# Variants of a minibinder against a DUF4288 domain-containing protein

The starting design was an 81-residue minibinder whose second and third helices lay against the target, a DUF4288 domain-containing protein.

Target sequence: MAYYLVKAKAVPDKLDELKERLDEGEIYPMRPFGTALDYSLKNARQGEDGWIVWEEEDYCRPPLAMERAAVLDNYFTDLSVERVEEGEGWQQIKALPPLWKTQ

Starting design: MSEREREIERLVREVEKLYNKLAKKYPDDFRNVVRFFEENEMTAYDFAGILKALAKEMMKDYDDADIKRMYALLKQIKALI

Co-folded model of the target and the binder:
Amino acid sequence: MAYYLVKAKAVPDKLDELKERLDEGEIYPMRPFGTALDYSLKNARQGEDGWIVWEEEDYCRPPLAMERAAVLDNYFTDLSVERVEEGEGWQQIKALPPLWKTQ
Amino acid sequence: MSEREREIERLVREVEKLYNKLAKKYPDDFRNVVRFFEENEMTAYDFAGILKALAKEMMKDYDDADIKRMYALLKQIKALI
Repeated sequence: MAYYLVKAKAVPDKLDELKERLDEGEIYPMRPFGTALDYSLKNARQGEDGWIVWEEEDYCRPPLAMERAAVLDNYFTDLSVERVEEGEGWQQIKALPPLWKTQ
Repeated sequence: MSEREREIERLVREVEKLYNKLAKKYPDDFRNVVRFFEENEMTAYDFAGILKALAKEMMKDYDDADIKRMYALLKQIKALI
């Protein structure tokens, strides 16, 4: 089990679709990664220059391979990862604004 | 072949039986893992790690002795490798 700080750019005009899938609970039940990915995407932060960042728990090699195939590659490009200890990624990005606006 | 290696092989054979049974019983829960294994070459280490994660998540929603047994076996495999 490993943790990563993930950085990626949104595919233009796709974030509304991703938000809807998150709100409708479509990602949460996706085994084995869905509970972790749902949390991570709901708490993702908006970084500089259009980058979106979050911390992700992962089990795969290469990192996030199942998540990318099932979800992430539909919504993001230029995805990269940096290995971190649990919580260190969230700590690094806590000052950034949330990706998703509260209504 | 060492005693450690023989024990890992025994545990892996038991996990394979459970995997085949559980994948038939819970096809939706296994879909991403099955597709990933079909599309990628895996080391035994990566296979065990992914299945352990799957079993752990399924135990949150199911009271199934076979899932619990697969998880326990995968913990033993990971401790030996």

The binder engaged two patches. At the first, binder D29, N32, V33, L54, E57, M58 and D61 gathered around target loop residues R31 and P32 and the adjoining helical residues F33 and T35. At the second, binder F36, D46, I50 and A53 met target loop residues Y59 and R61 and helical residues A65 and M66. All structures were predicted, and all effects were computed from their binding interfaces rather than measured. Each mutant was built on and compared with the current lead, initially the starting design.

(1) L54F+E57L altered two positions in helix 3, where L54 rested against target R31 and P32, and E57 hydrogen-bonded to target T35. The mutant ranked lower. It had no reliable bound model, and either the bulkier ring or the loss of the polar group may have been responsible.

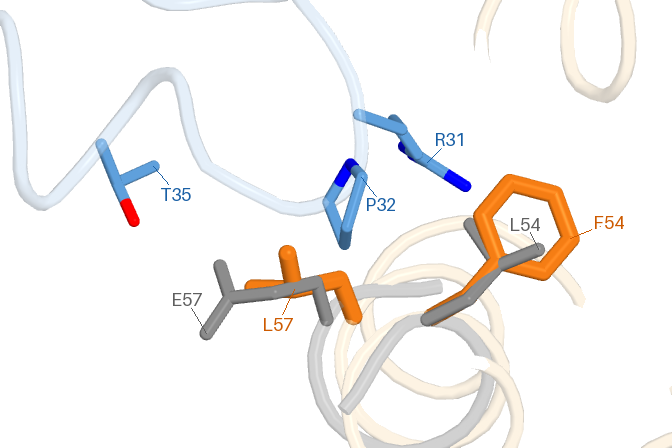
L54F+E57L near target R31, P32 and T35, with old side chains in gray, new ones in orange and target residues in blue. Each close-up shows one of several predicted models, with close polar atoms joined by dashes; the text goes by what most predictions agree on, which may be fewer bonds.

(2) E57M alone exchanged the binder's hydrogen-bond partner for target T35 for a nonpolar side chain. This was expected to reduce affinity. The binder's placement became uncertain, but the result suggested that this position prefers a polar group.

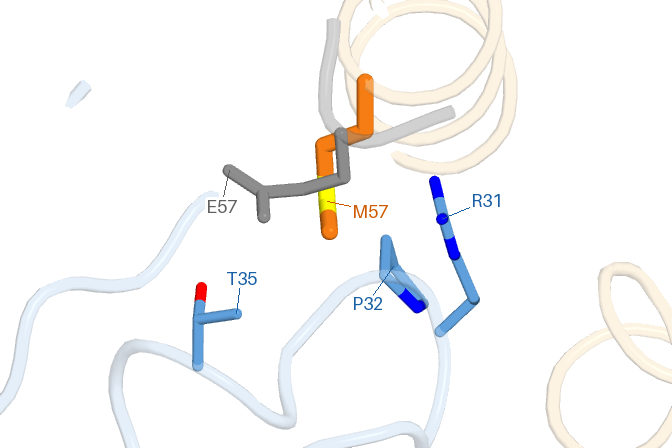
E57M near target R31, P32 and T35.

(3) D29Q+D46W replaced two aspartates, in helices 2 and 3, that formed salt bridges with target R31 and R61, respectively. The mutant ranked far lower. No dependable binding geometry emerged, and the cost of removing the charges could not be separated from that of adding a large ring.

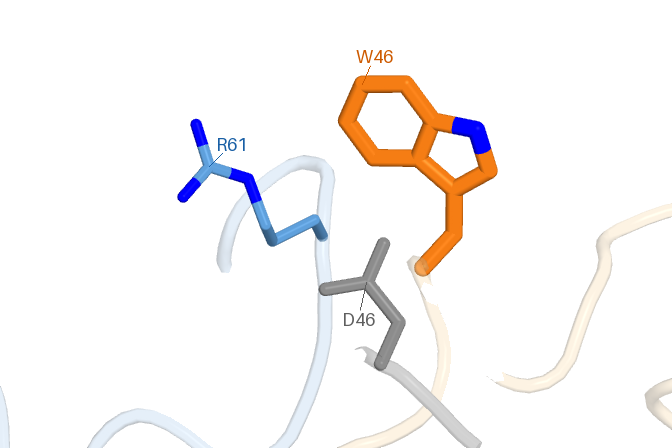
D46W beside target R61.

(4) I50L+E57N changed the helix 3 residues that touched target M66 and T35. Its rank was essentially unchanged, and the starting design was kept. L50 contacted target Y59 as well as M66, while N57 made hydrogen bonds with target R31, which may have compensated for the lost bond to T35.

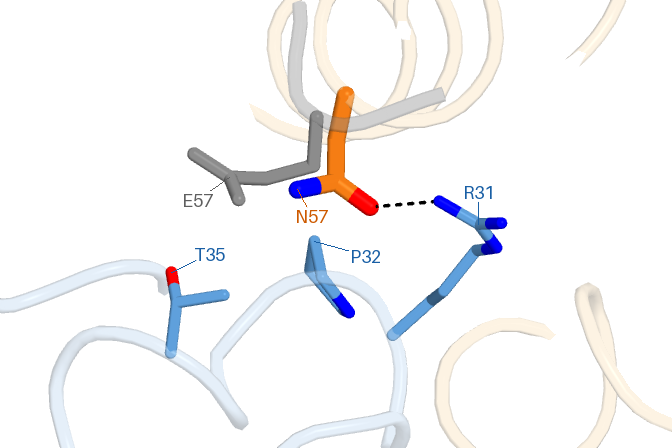
E57N with target R31, P32 and T35.

(5) A53S+M58W, also in helix 3, replaced an alanine lying against target Y59 and a methionine lying against target R31. The pair was expected to reduce affinity. The complex could not be modelled with confidence, so contacts offered no explanation.

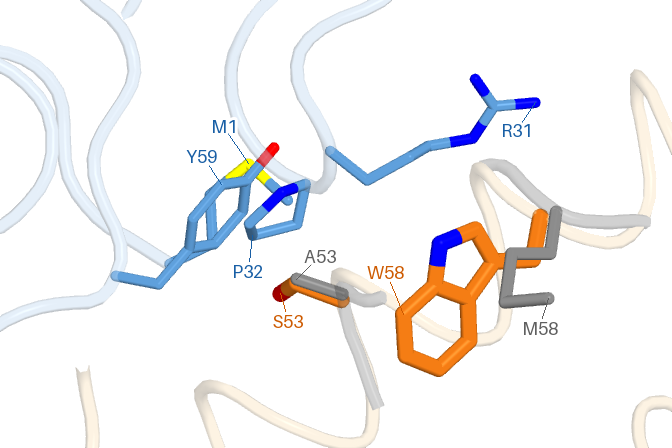
A53S+M58W laid onto the earlier design's pose, with target M1, R31, P32 and Y59.

(6) D46N converted the helix 3 aspartate paired with target R61 into a neutral amide of similar size. It ranked far higher and became the current lead. N46 gave up the salt bridge but hydrogen-bonded to the backbone of R61 and touched target C60, as binder Y45 now did too. Unlike aspartate, asparagine can donate a side-chain hydrogen bond, which probably let it fit this loop more closely.

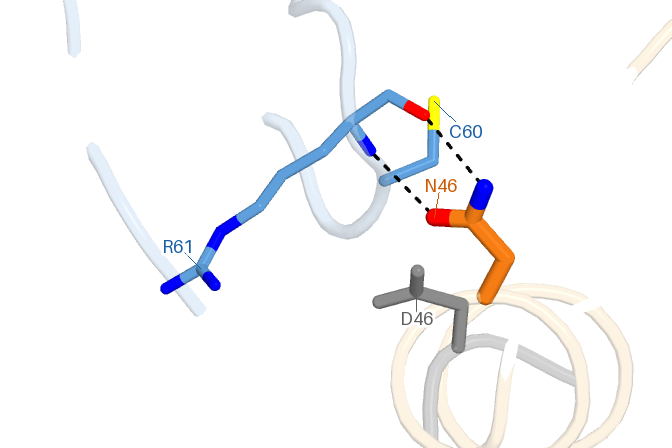
D46N with target C60 and R61.

(7) D61K reversed the charge of a helix 3 residue that formed a salt bridge with target R31. The replacement was expected to reduce affinity. The lysine placed a positive charge near that arginine, and binder M58 lost contact with it, consistent with repulsion disturbing the site.

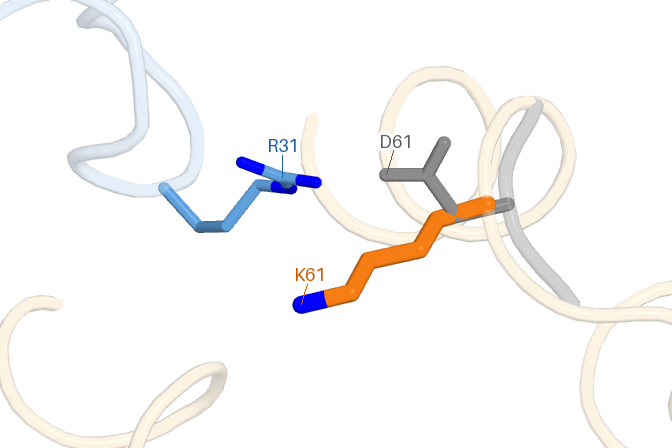
D61K beside target R31.

(8) D29W+L54M replaced the other aspartate paired with target R31, along with the leucine against target R31 and P32. This mutant ranked far below the current lead. Both new residues kept the packing contacts, and binder A53 reached target P32. However, both salt bridges to R31 disappeared, as did the contacts of binder M58 with R31 and binder N32 with target F33. Leaving the arginine without its acidic partners was a likely cause.

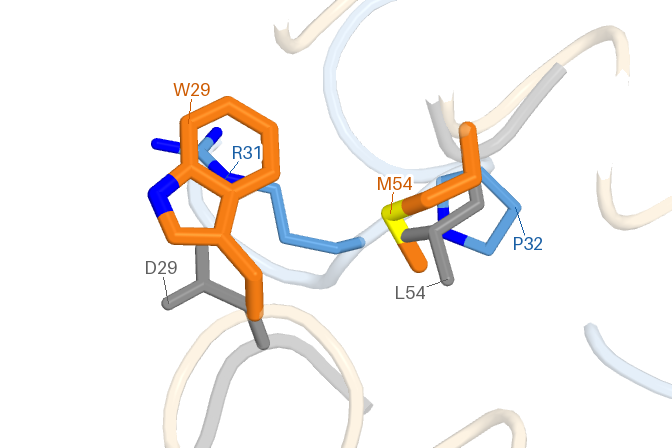
D29W+L54M with target R31 and P32.

(9) A53M lengthened the small helix 3 side chain next to target Y59. Predicted affinity stayed about the same, and the replacement was not retained. The methionine touched target M1 as well as Y59, suggesting that there was room here but little reward for nonpolar bulk alone.

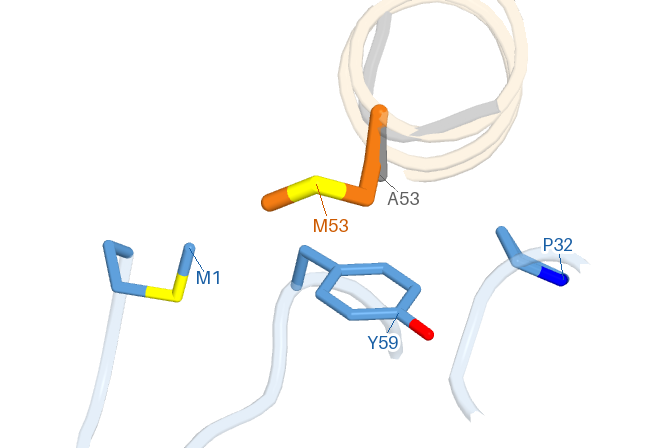
A53M with target M1, P32 and Y59.

(10) R35K preserved the positive charge of a helix 2 residue that only grazed target A69. The mutant ranked about level with the current lead, which was kept. The lysine made no persistent target contact, as would fit a peripheral position.

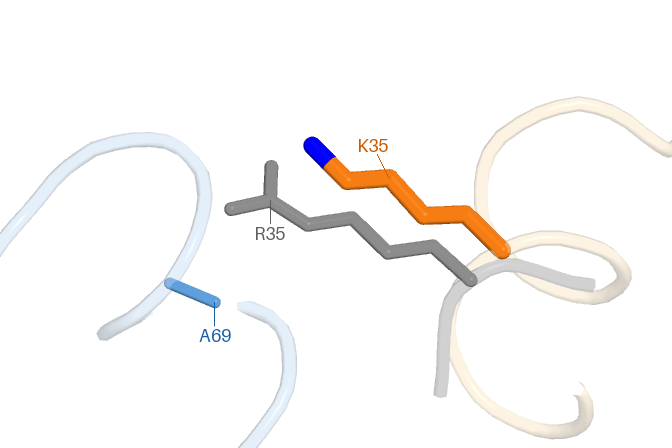
R35K near target A69.

(11) R35D+A53K put an acid at the binder position grazing target A69 and a base at the one touching target Y59. The pair was expected to enhance affinity, and both replacements were carried forward. K53 lay against target P32 and Y59 and formed a salt bridge with E57 on a target strand. D35 had no lasting target contact, and binder N32 lost its contact with target F33. The new salt bridge seemed the likeliest benefit, since methionine at binder position 53 had been neutral, but neither replacement was tested alone.

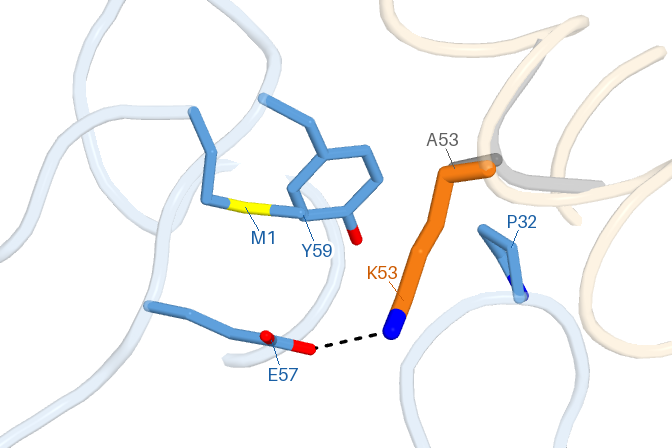
A53K with target M1, P32, E57 and Y59.

(12) D29Y+N46E replaced an aspartate paired with target R31 and the asparagine that engaged target C60 and the R61 backbone. A large reduction in affinity was expected. The bound arrangement was uncertain, though removing a salt bridge and a hydrogen-bond donor could have weakened both patches at once.

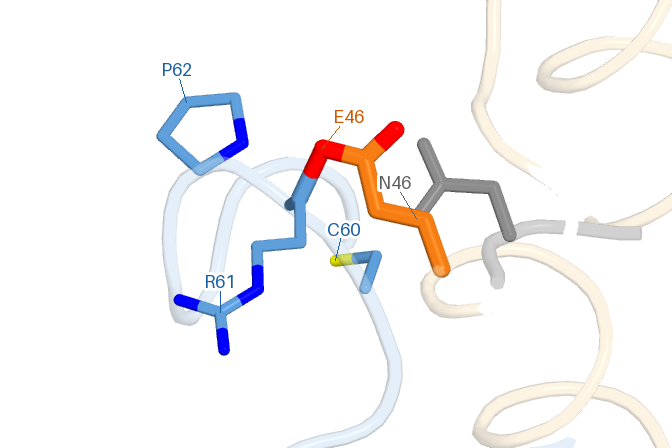
N46E with target C60, R61 and P62.

(13) L54K introduced a positive charge where the helix 3 leucine met target R31 and P32. It ranked far lower. The binder could not be placed reliably, but lysine would plausibly make a poor packing partner for the proline and repel the arginine.

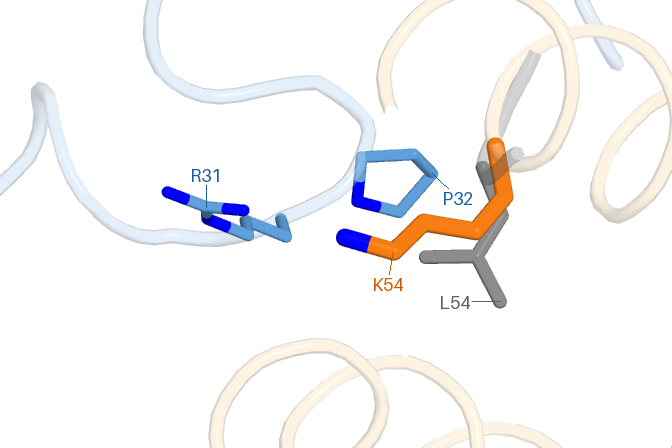
L54K with target R31 and P32.

(14) V33F+M58W enlarged the helix 2 valine against target P32 and the helix 3 methionine against target R31. The combination was expected to reduce affinity sharply. No trustworthy pose was obtained, so crowding of the target loop by the rings remained only a possible explanation.

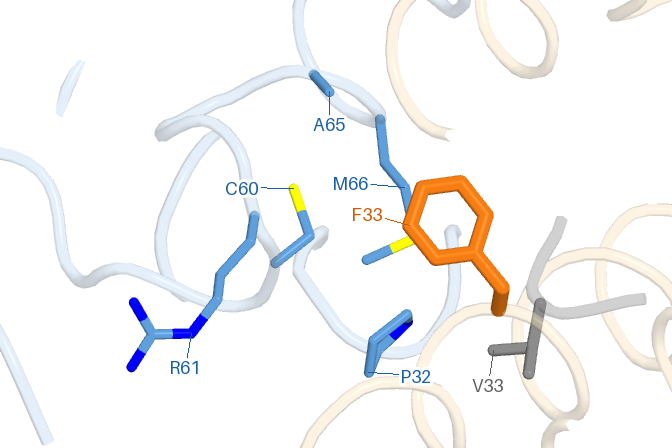
V33F with target P32, C60, R61, A65 and M66.

(15) N32L+M42V replaced a helix 2 asparagine hydrogen-bonded to the backbone of target R31 and a binder loop methionine with no consistent target contact. The mutant ranked higher and became the current lead. L32 packed against target M30 and F33, while V42 also lacked a stable contact. Nonpolar packing probably outweighed the lost hydrogen bond, although an indirect contribution from M42V could not be excluded.

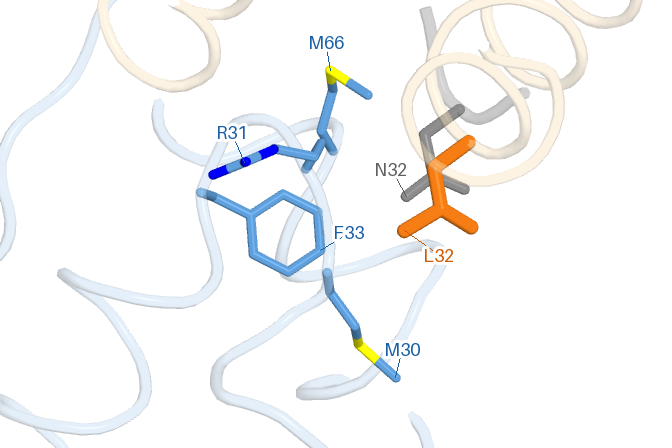
N32L with target M30, R31, F33 and M66.

(16) F36W enlarged the helix 2 ring resting on target A65 and M66. Little change in affinity was expected, and phenylalanine was kept. Tryptophan touched the same two residues, so its extra surface apparently added little.

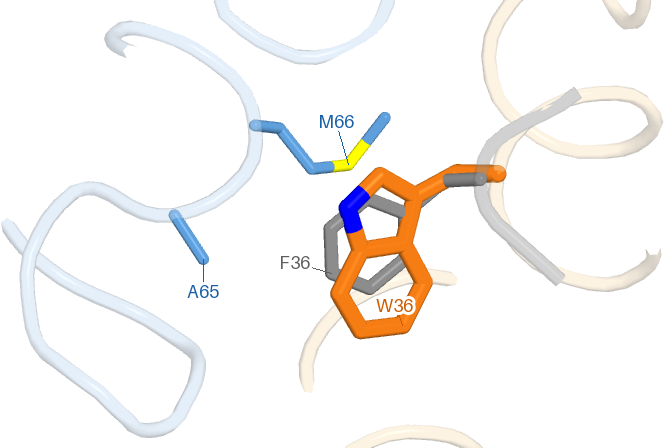
F36W with target A65 and M66.

(17) D29T+K60R replaced the helix 2 aspartate paired with target R31 and a helix 3 lysine that brushed target T35. It ranked below the current lead. T29 still touched R31 but formed no salt bridge, binder M58 lost its R31 contact, and R60 found no steady partner on the target. The missing salt bridge was the more plausible cause, though the replacements were not separated.

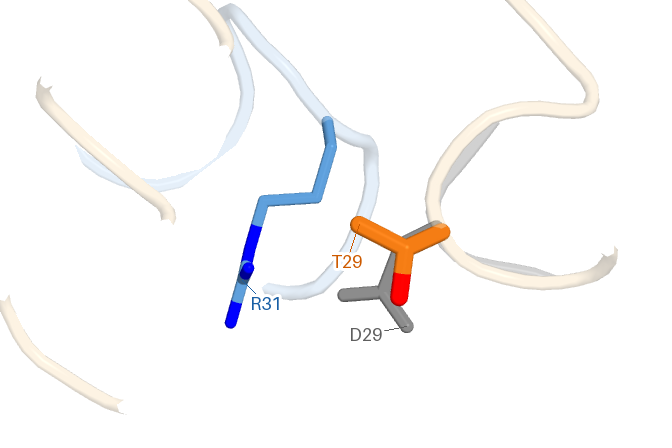
D29T beside target R31.

The best design overall was mutant 15, which carried N32L+R35D+M42V+D46N+A53K. It ranked far higher than the starting design, and its interface was predicted with confidence.

Final design: MSEREREIERLVREVEKLYNKLAKKYPDDFRLVVDFFEENEVTAYNFAGILKKLAKEMMKDYDDADIKRMYALLKQIKALI

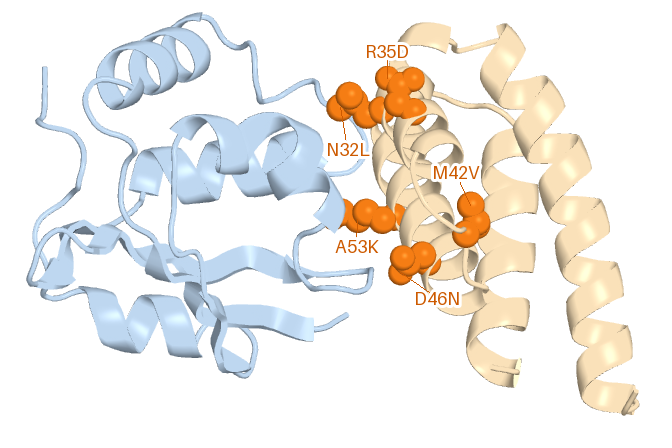
The final complex, with the target in pale blue, the binder in pale orange and side chains that differ from the start as orange spheres.

At the first patch, the predictions favored surrounding target R31 with acidic partners, binder D29 and D61, although D29 was only ever replaced alongside another residue. They also favored nonaromatic, hydrophobic binder side chains: L32 against target M30 and F33, and V33, L54 and M58 against target R31 and P32. Binder position 57 appeared to need a polar side chain capable of hydrogen bonding.

At the second patch, the clearest preference was for asparagine at binder position 46, bonded to the backbone of target R61, with binder Y45 packed alongside. An aromatic residue at binder position 36 and an aliphatic one at 50 covered target M66, and the favored design used binder K53 both to pack against target Y59 and to pair with target E57. The predictions argued against positive charge near target R31 at binder positions 54 and 61, and against nonpolar residues at binder position 57. On the evidence of double mutants, they also disfavored large aromatic rings at binder positions 29, 33, 46, 54 and 58.